Editing a minibinder against a Trichomonas vaginalis ankyrin repeat protein

The target is a putative ankyrin repeat protein from Trichomonas vaginalis, or possibly one domain of it: MDHLEVVKYLIYCGCNKNEKTDVNNSVIHWATLKGNFDVVEYLVSIRANLNDKNNDGQTPLDLAKENQNENENYRKIVNLLFKAGAR

The starting design is a 77-residue minibinder: SENEKILKLAIDFIDIRVGFYLEKPDGLELFEKKSSKAKEALAEKLGDKKFLAELSKQIDKKVEEFNKAAEKKKKKQ

Predicted starting complex, target first:
């Protein structure tokens, strides 16, 4: 409720959900690299771009697949992004 | 509780943004400015002073972590 508005303000007032770094990593690229399923799930729910490629040509799904053998969180992120229509 | 889940999500998002802003010019200044602006806006709209105090504390911790990460990035040159 009011605390959900806190999360919204952290995203909209503090940063653009689709903003990219100088190497074209977006926020969802970084959330995926950190293996943070809950943040990736939130970014998907607010329709962040799922298919942007960074300077290495990798989408968030590519990053998740590359790391999926490290731990279960990356496999969960692969499934989440796939169900959301990511390539 | 719901408040704890939302606070954890906020903290995790801020932690992810540390990595993001290290890849931007003037990233520390941007991170601090956006964090301060978010705290001001929420203080005006959210009446839960205890939640806001905890969030502010965690933001300050992440700013310190940002400074440490920026120093490590320079040393890897």
């Amino acid at each position: 409720m009011d605390h959900l508005e806190v999360v919204k303000y952290l995203i909209y007032c503090g940063c653009n959900k689709n903003e990219k770094t100088d190497v074209n990593n977006s926020v969802i690229h970084w959330a995926t690299l950190k293996g943070n399923f809950d943040v990736v799930e939130y970014l998907v729910s607010i329709r962040a771009n799922l298919n942007d490629k960074n300077n290495d040509g990798q989408t968030p799904l590519d990053l998740a697949k590359e790391n999926q053998n490290e731990n279960e969180n990356y496999r969960k992120i692969v499934n989440l992004l796939f169900k959301a229509g990511a390539r | 509780s719901e408040n704890e889940k939302i606070l954890k999500l906020a903290i995790d998002f801020i932690d992810i943004r540390v990595g993001f802003y290290l890849e931007k010019p003037d990233g520390l200044e941007l991170f601090e400015k956006k964090s301060s602006k978010a705290k001001e806006a929420l203080a005006e709209k959210l009446g839960d002073k205890k939640f806001l105090a905890e969030l502010s504390k965690q933001i300050d911790k992440k700013v310190e972590e940002f400074n440490k990460a920026a120093e490590k990035k320079k040393k890897k040159q």

The site runs along a target helix bearing H3, V6, Y9, L10, I11, C13 and G14, through a loop from E19 to S26, and onto a helical surface that includes V27, W30, A31, K34 and V39. The binder lays helix 1 across this site, while helices 2 and 3 meet the target's N-terminal region. Nothing here has been measured: the structures and all changes in binding are computed predictions. A script chooses the edits, always to binder residues, and applies each set to the best design so far, the incumbent.

Design 1. N3S, I14L, R17K and A38P together probably make a worse binder. In the incumbent, N3 hydrogen-bonds to target H3, R17 and A38 only graze the target, and I14 makes no consistent contact. The variant cannot be placed reliably, so its contacts are unknown. Proline could disrupt helix 2, but its effect cannot be separated from the three helix 1 edits.

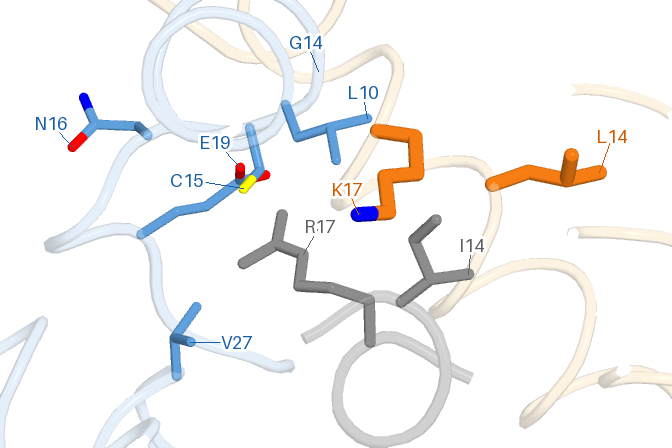
R17K and I14L are overlaid on the earlier pose near target L10, G14 and C15, with old side chains gray, new ones orange and target residues blue. These views use one predicted model apiece and draw its polar contacts as dashes; the discussion ignores those that don't recur across predictions.

Design 2. With F20T, K34A, A41V and L46P, predicted binding suffers. No dependable pose emerges. F20, on helix 1, had been lying against target V27, W30 and the loop around T21, a surface that threonine is too small to cover. That is my first suspect, although the other edits also alter residues touching target G14, Y9 and D2.

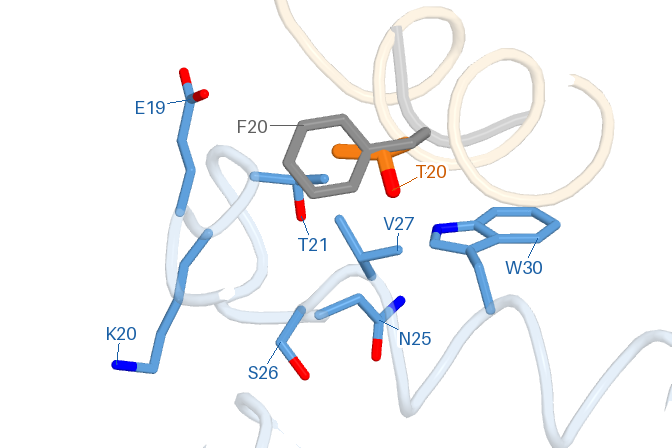
F20T is overlaid on the earlier pose beside target T21, V27 and W30.

Design 3. The expected consequence of D15L, K45E, L46F and L55A is weakened binding. Leucine cannot keep the salt bridge from D15 on helix 1 to target K34, and L46F puts a bulky ring in the loop beside target D2. K45 and L55 had only glancing contacts. With the variant's placement uncertain, no single cause stands out.

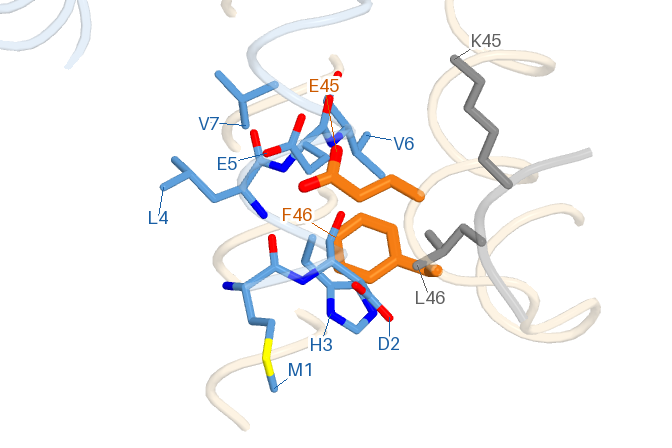
L46F and K45E are superposed on the earlier pose near target M1, D2 and E5.

Design 4. The variant with E23K and K34I has a lower estimated affinity than the incumbent. E23, at the end of helix 1, hydrogen-bonds to target T21, N25 and W30, while binder K34 rests on target G14. Lysine cannot accept hydrogen bonds as a carboxylate does, which may explain the loss, though there is no trustworthy new pose to confirm it.

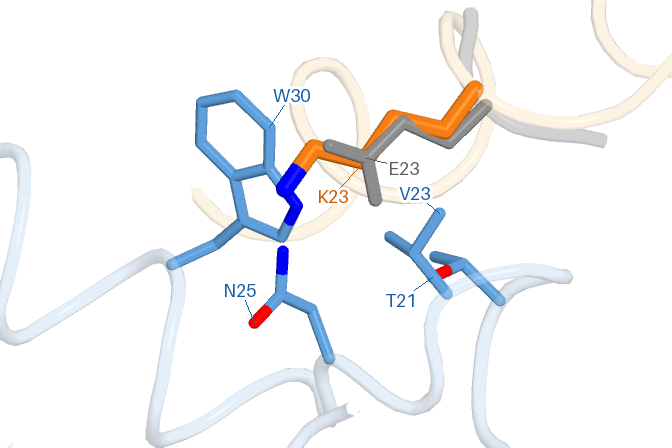
E23K is overlaid on the earlier pose among target T21, V23, N25 and W30.

Design 5. D48Y alone probably gives a poorer binder. D48, in the loop before helix 3, sits against target H3 and hydrogen-bonds to it. The tyrosine variant has no well-defined placement; presumably a small carboxylate suits that histidine better than a large phenol does.

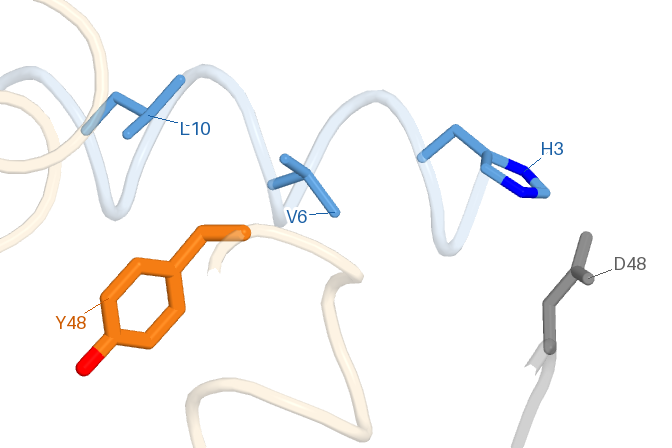
D48Y is laid onto the earlier pose near target H3, V6 and L10.

Design 6. As for F51L, modelled binding is about the same. F51 on helix 3 touches target H3 and V6, whereas leucine makes no lasting contact. Elsewhere, binder L9 trades target V7 and V39 for L4 and K8, and binder A41 shifts from target Y9 to L10. The ring seems dispensable, but without a gain the edit is not kept.

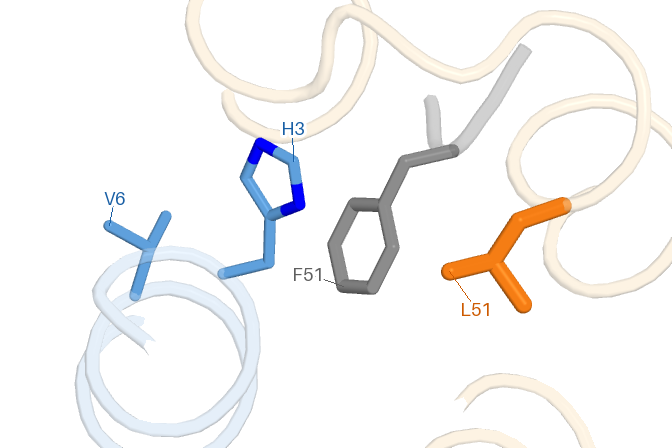
F51L is shown beside target H3 and V6.

Design 7. L42E results in weaker predicted binding. L42 on helix 2 nestles against target V6 and Y9. The variant cannot be positioned with confidence, but a likely cost is taking a charged group out of water and pressing it onto a largely nonpolar patch. The starting design is still the incumbent.

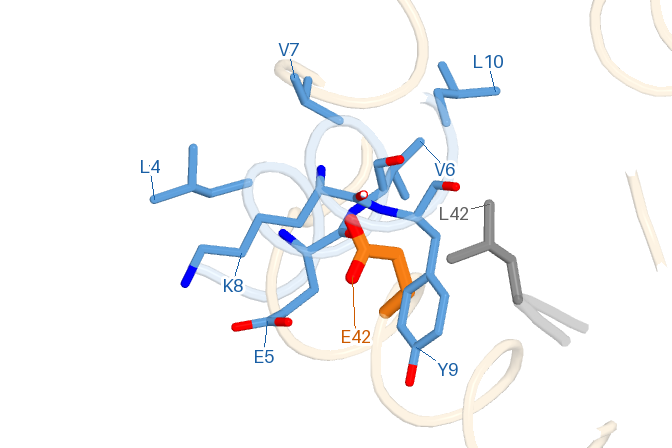
L42E is overlaid on the earlier pose near target V6, Y9 and L10.

Design 8. With L9S and K34F, affinity is estimated to be higher than the incumbent's. On helix 2, lysine reached only target G14, while phenylalanine covers L10, C13 and G14. Glycine leaves the helix surface open, which plausibly suits a flat ring. On helix 1, serine gives up leucine's packing against target V7, D38 and V39. Binder E23 gains a backbone hydrogen bond with target D22, while binder D12 loses target N36 and the D15 salt bridge disappears. Neither edit can take sole credit, and both are carried forward.

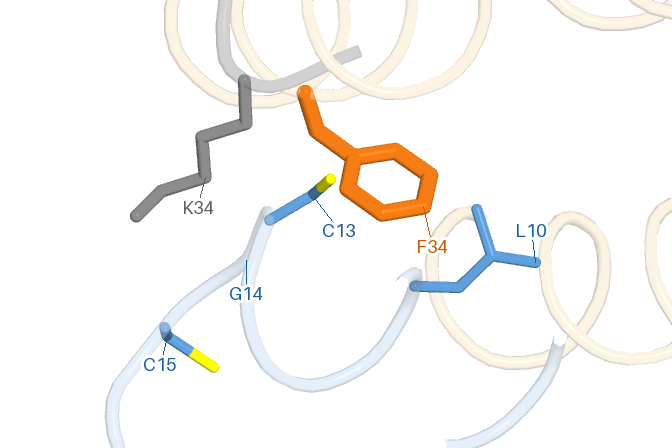
K34F is shown with target L10, C13, G14 and C15.

Design 9. With P25S and L30R, computed binding improves. In the loop after helix 1, proline simply leaned on target D22; serine makes a backbone hydrogen bond to it, perhaps because removing the ring frees the backbone amide. On helix 2, L30 had no regular partner, whereas arginine forms a salt bridge with target E19. Either interaction could contribute, and both edits join the incumbent.

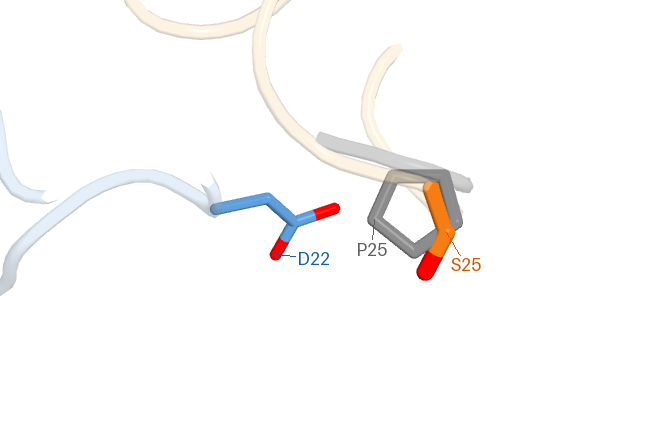
P25S is shown beside target D22.

Design 10. The predicted consequence of R17L is greatly strengthened binding. Arginine on helix 1 touched target G14 and hydrogen-bonded to the backbone of target I11. Leucine keeps only the G14 contact, and the hydrogen bond from binder Y21 moves from the backbone of target C15 to that of G14. The contacts alone do not explain so large a gain. My inference is that a compact hydrophobic side chain is cheaper to bury here than a long, charged one. R17L is kept.

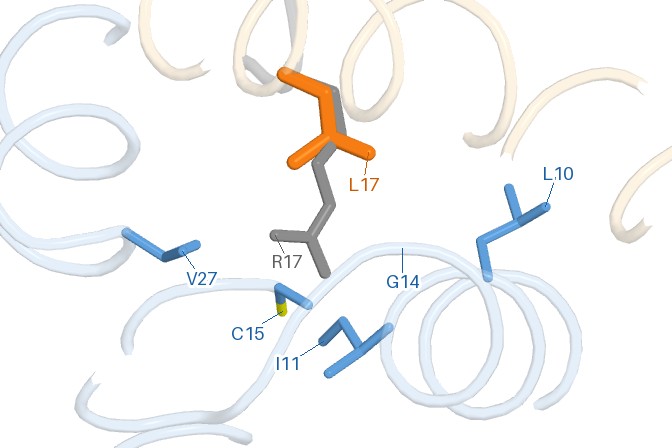
R17L is shown among target L10, I11, G14, C15 and V27.

Design 11. The variant with D15K, R30N, K37E and K45E is estimated to bind far more weakly than the incumbent. Its pose is unresolved. Asparagine cannot keep the salt bridge to target E19, and glutamates replace helix 2 lysines that lay against target C13, M1 and Y9. D15K also puts a positive charge near target K34, so several electrostatic penalties may add up.

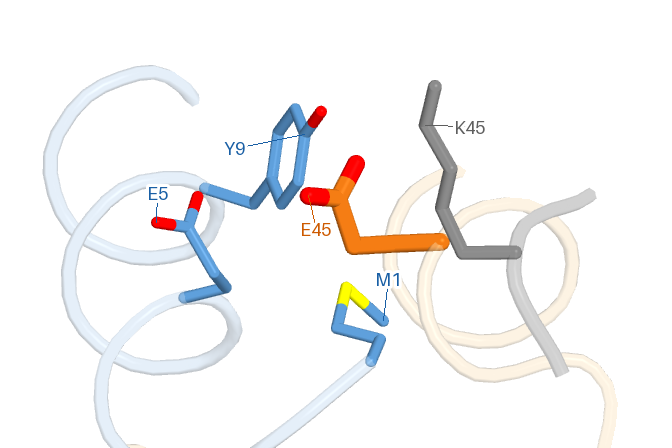
K45E is superposed on the earlier pose near target M1, E5 and Y9.

Design 12. K5R with L17F probably makes a worse binder. Phenylalanine touches more than leucine did, adding target C15 and V27 to G14. However, arginine loses the contact K5 had with target H3, and binder E2 and I6 let go of that histidine too. Either edit might dislodge the start of helix 1; extra contacts at one position need not help the whole interface.

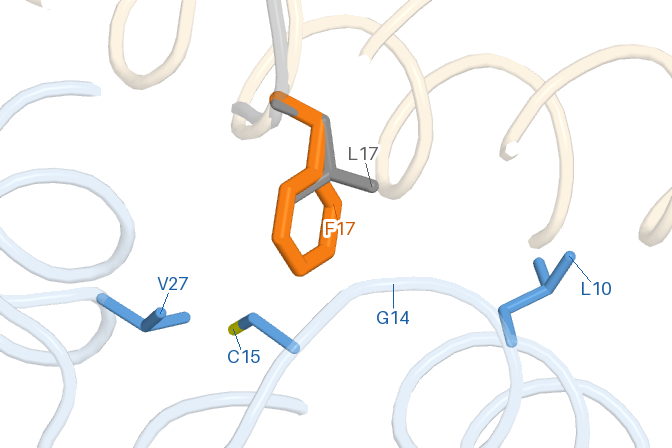
L17F is shown with target L10, G14, C15 and V27.

Design 13. With S9R, E23I, K24L and R30I, predicted binding suffers badly. The variant finds no convincing placement. Its aliphatic side chains cannot reproduce the hydrogen bonds from E23 to target T21, N25 and W30, or the salt bridges from K24 and R30 to target E19. Depriving that polar region of partners seems the likely cause, though the large arginine near target H3 may contribute.

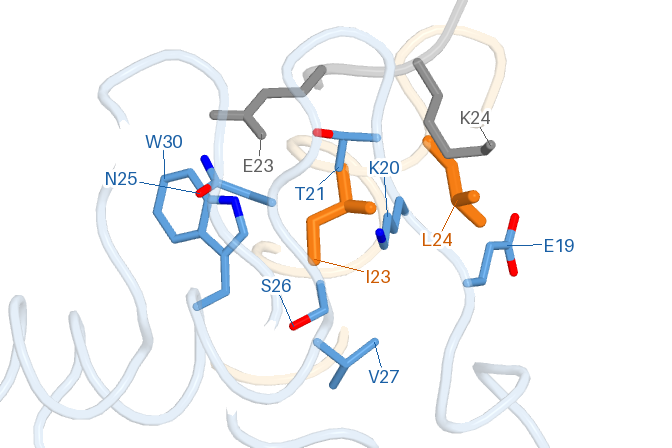
E23I and K24L are overlaid on the earlier pose near target E19, T21, N25 and W30.

Design 14. I16A and Y21W lead to much weaker modelled binding. I16 on helix 1 fits among target W30, A31, K34, N36 and V39, of which alanine reaches only W30. Tryptophan keeps tyrosine's hydrogen bond to the target G14 backbone and adds packing against C15 and E19, while binder E2 and K5 lose target H3. I suspect the space vacated by isoleucine, but the larger ring is not tested separately.

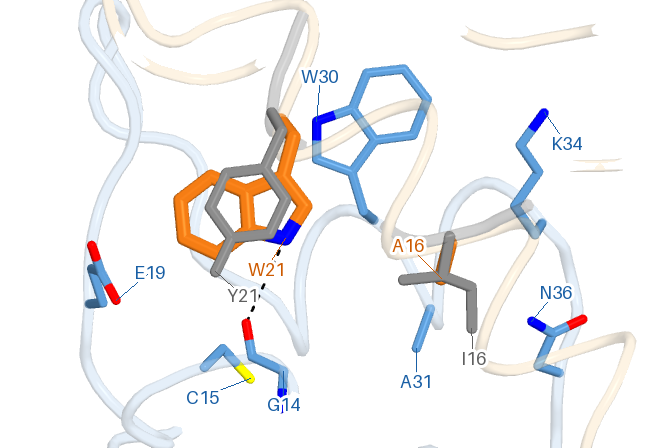
I16A and Y21W are shown with target G14, C15, E19, W30, A31 and K34.

Design 15. For I6P, A10K, G19D and E23K, estimated affinity falls far below the incumbent's. All lie in helix 1, and no reliable complex results. Proline may distort the turn where I6 meets target H3 and V6, A10K brings charge toward target V6 and L10, and G19D adds a carboxylate near target W30. E23K again removes a hydrogen-bond acceptor, and again is not isolated.

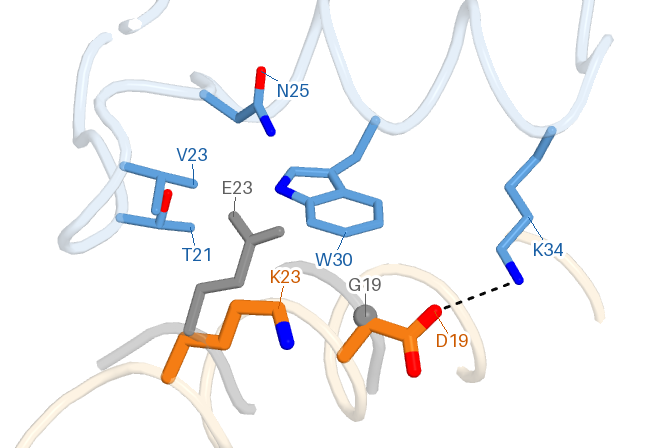
E23K and G19D are laid onto the earlier pose near target T21, N25, W30 and K34.

Design 16. A10V, K24M, A41V and K45L together probably make a better binder. Where the alanines scarcely reached the target, V10 on helix 1 now meets target L10 and V41 on helix 2 meets target C13. L45 keeps lysine's contacts with target M1 and Y9 without the charge. In the loop, M24 stays against target T21 and gives up the salt bridge to E19, which binder R30 still provides. A closer nonpolar fit is a reasonable reading, and all four edits are kept. A41V also appeared in design 2, so a losing set does not condemn each member.

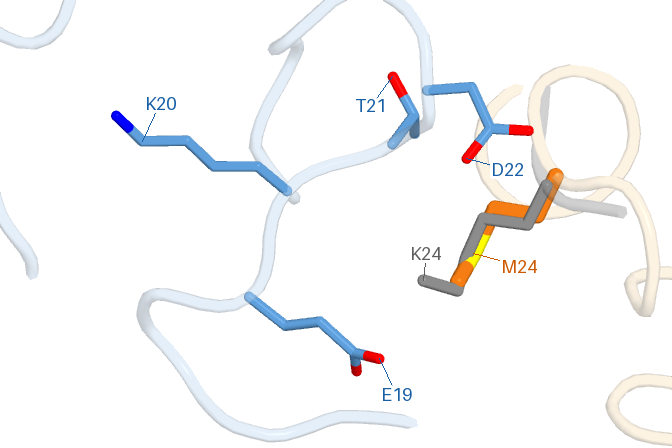
K24M is shown beside target E19, K20, T21 and D22.

Design 17. With S9Q, F13A, L17M and K72A, computed binding drops sharply. F13 on helix 1 was seated against target L10, I11 and V39, and alanine hardly reaches the surface. Q9 gains a hydrogen bond to target H3, though binder E2 and K5 lose their hold on it. M17 adds target I11 and C15 to the G14 contact, and position 72 on helix 3 has no steady partner either way. Loss of the ring is the likeliest explanation, although the edits are confounded.

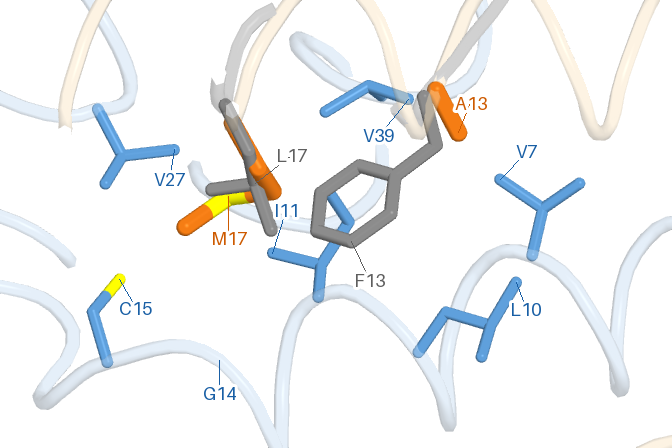
F13A and L17M are shown among target L10, I11, G14, C15 and V39.

The best overall is design 16, which carries L9S, A10V, R17L, K24M, P25S, L30R, K34F, A41V and K45L. It is predicted to bind far better than the start, with a confidently modelled interface.

Its sequence is: SENEKILKSVIDFIDILVGFYLEMSDGLERFEKFSSKAKEVLAELLGDKKFLAELSKQIDKKVEEFNKAAEKKKKKQ

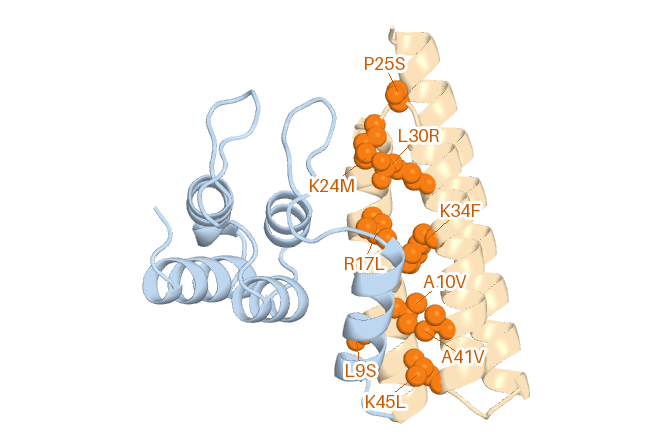
The final complex is shown with the target pale blue, the binder pale orange and side chains that differ from the start as orange spheres.

Against this target, the predictions favor a hydrophobic face along binder helix 1: F13 against target L10, I11 and V39, I16 among target W30, A31 and V39, and F20 across target V27 and W30. Designs that shrink these side chains all fare worse, though always with other edits present. The clearest single preference is leucine over arginine at position 17, beside target G14. Around this core, the favored combinations put an aromatic ring at binder position 34, valines at 10 and 41, and leucines at 42 and 45.

At the target's loop, the predictions favor matched polar partners: binder E23 for target T21, N25 and W30, the backbone of binder S25 for target D22, and binder R30 for target E19. With R30 present, binder position 24 can be nonpolar. They argue against glutamate at 42 and tyrosine at 48 and, less directly, against prolines within helices, replacing E23, and acidic residues at 45. Throughout, suitable size and chemistry are a better guide to predicted binding than simply touching more of the target.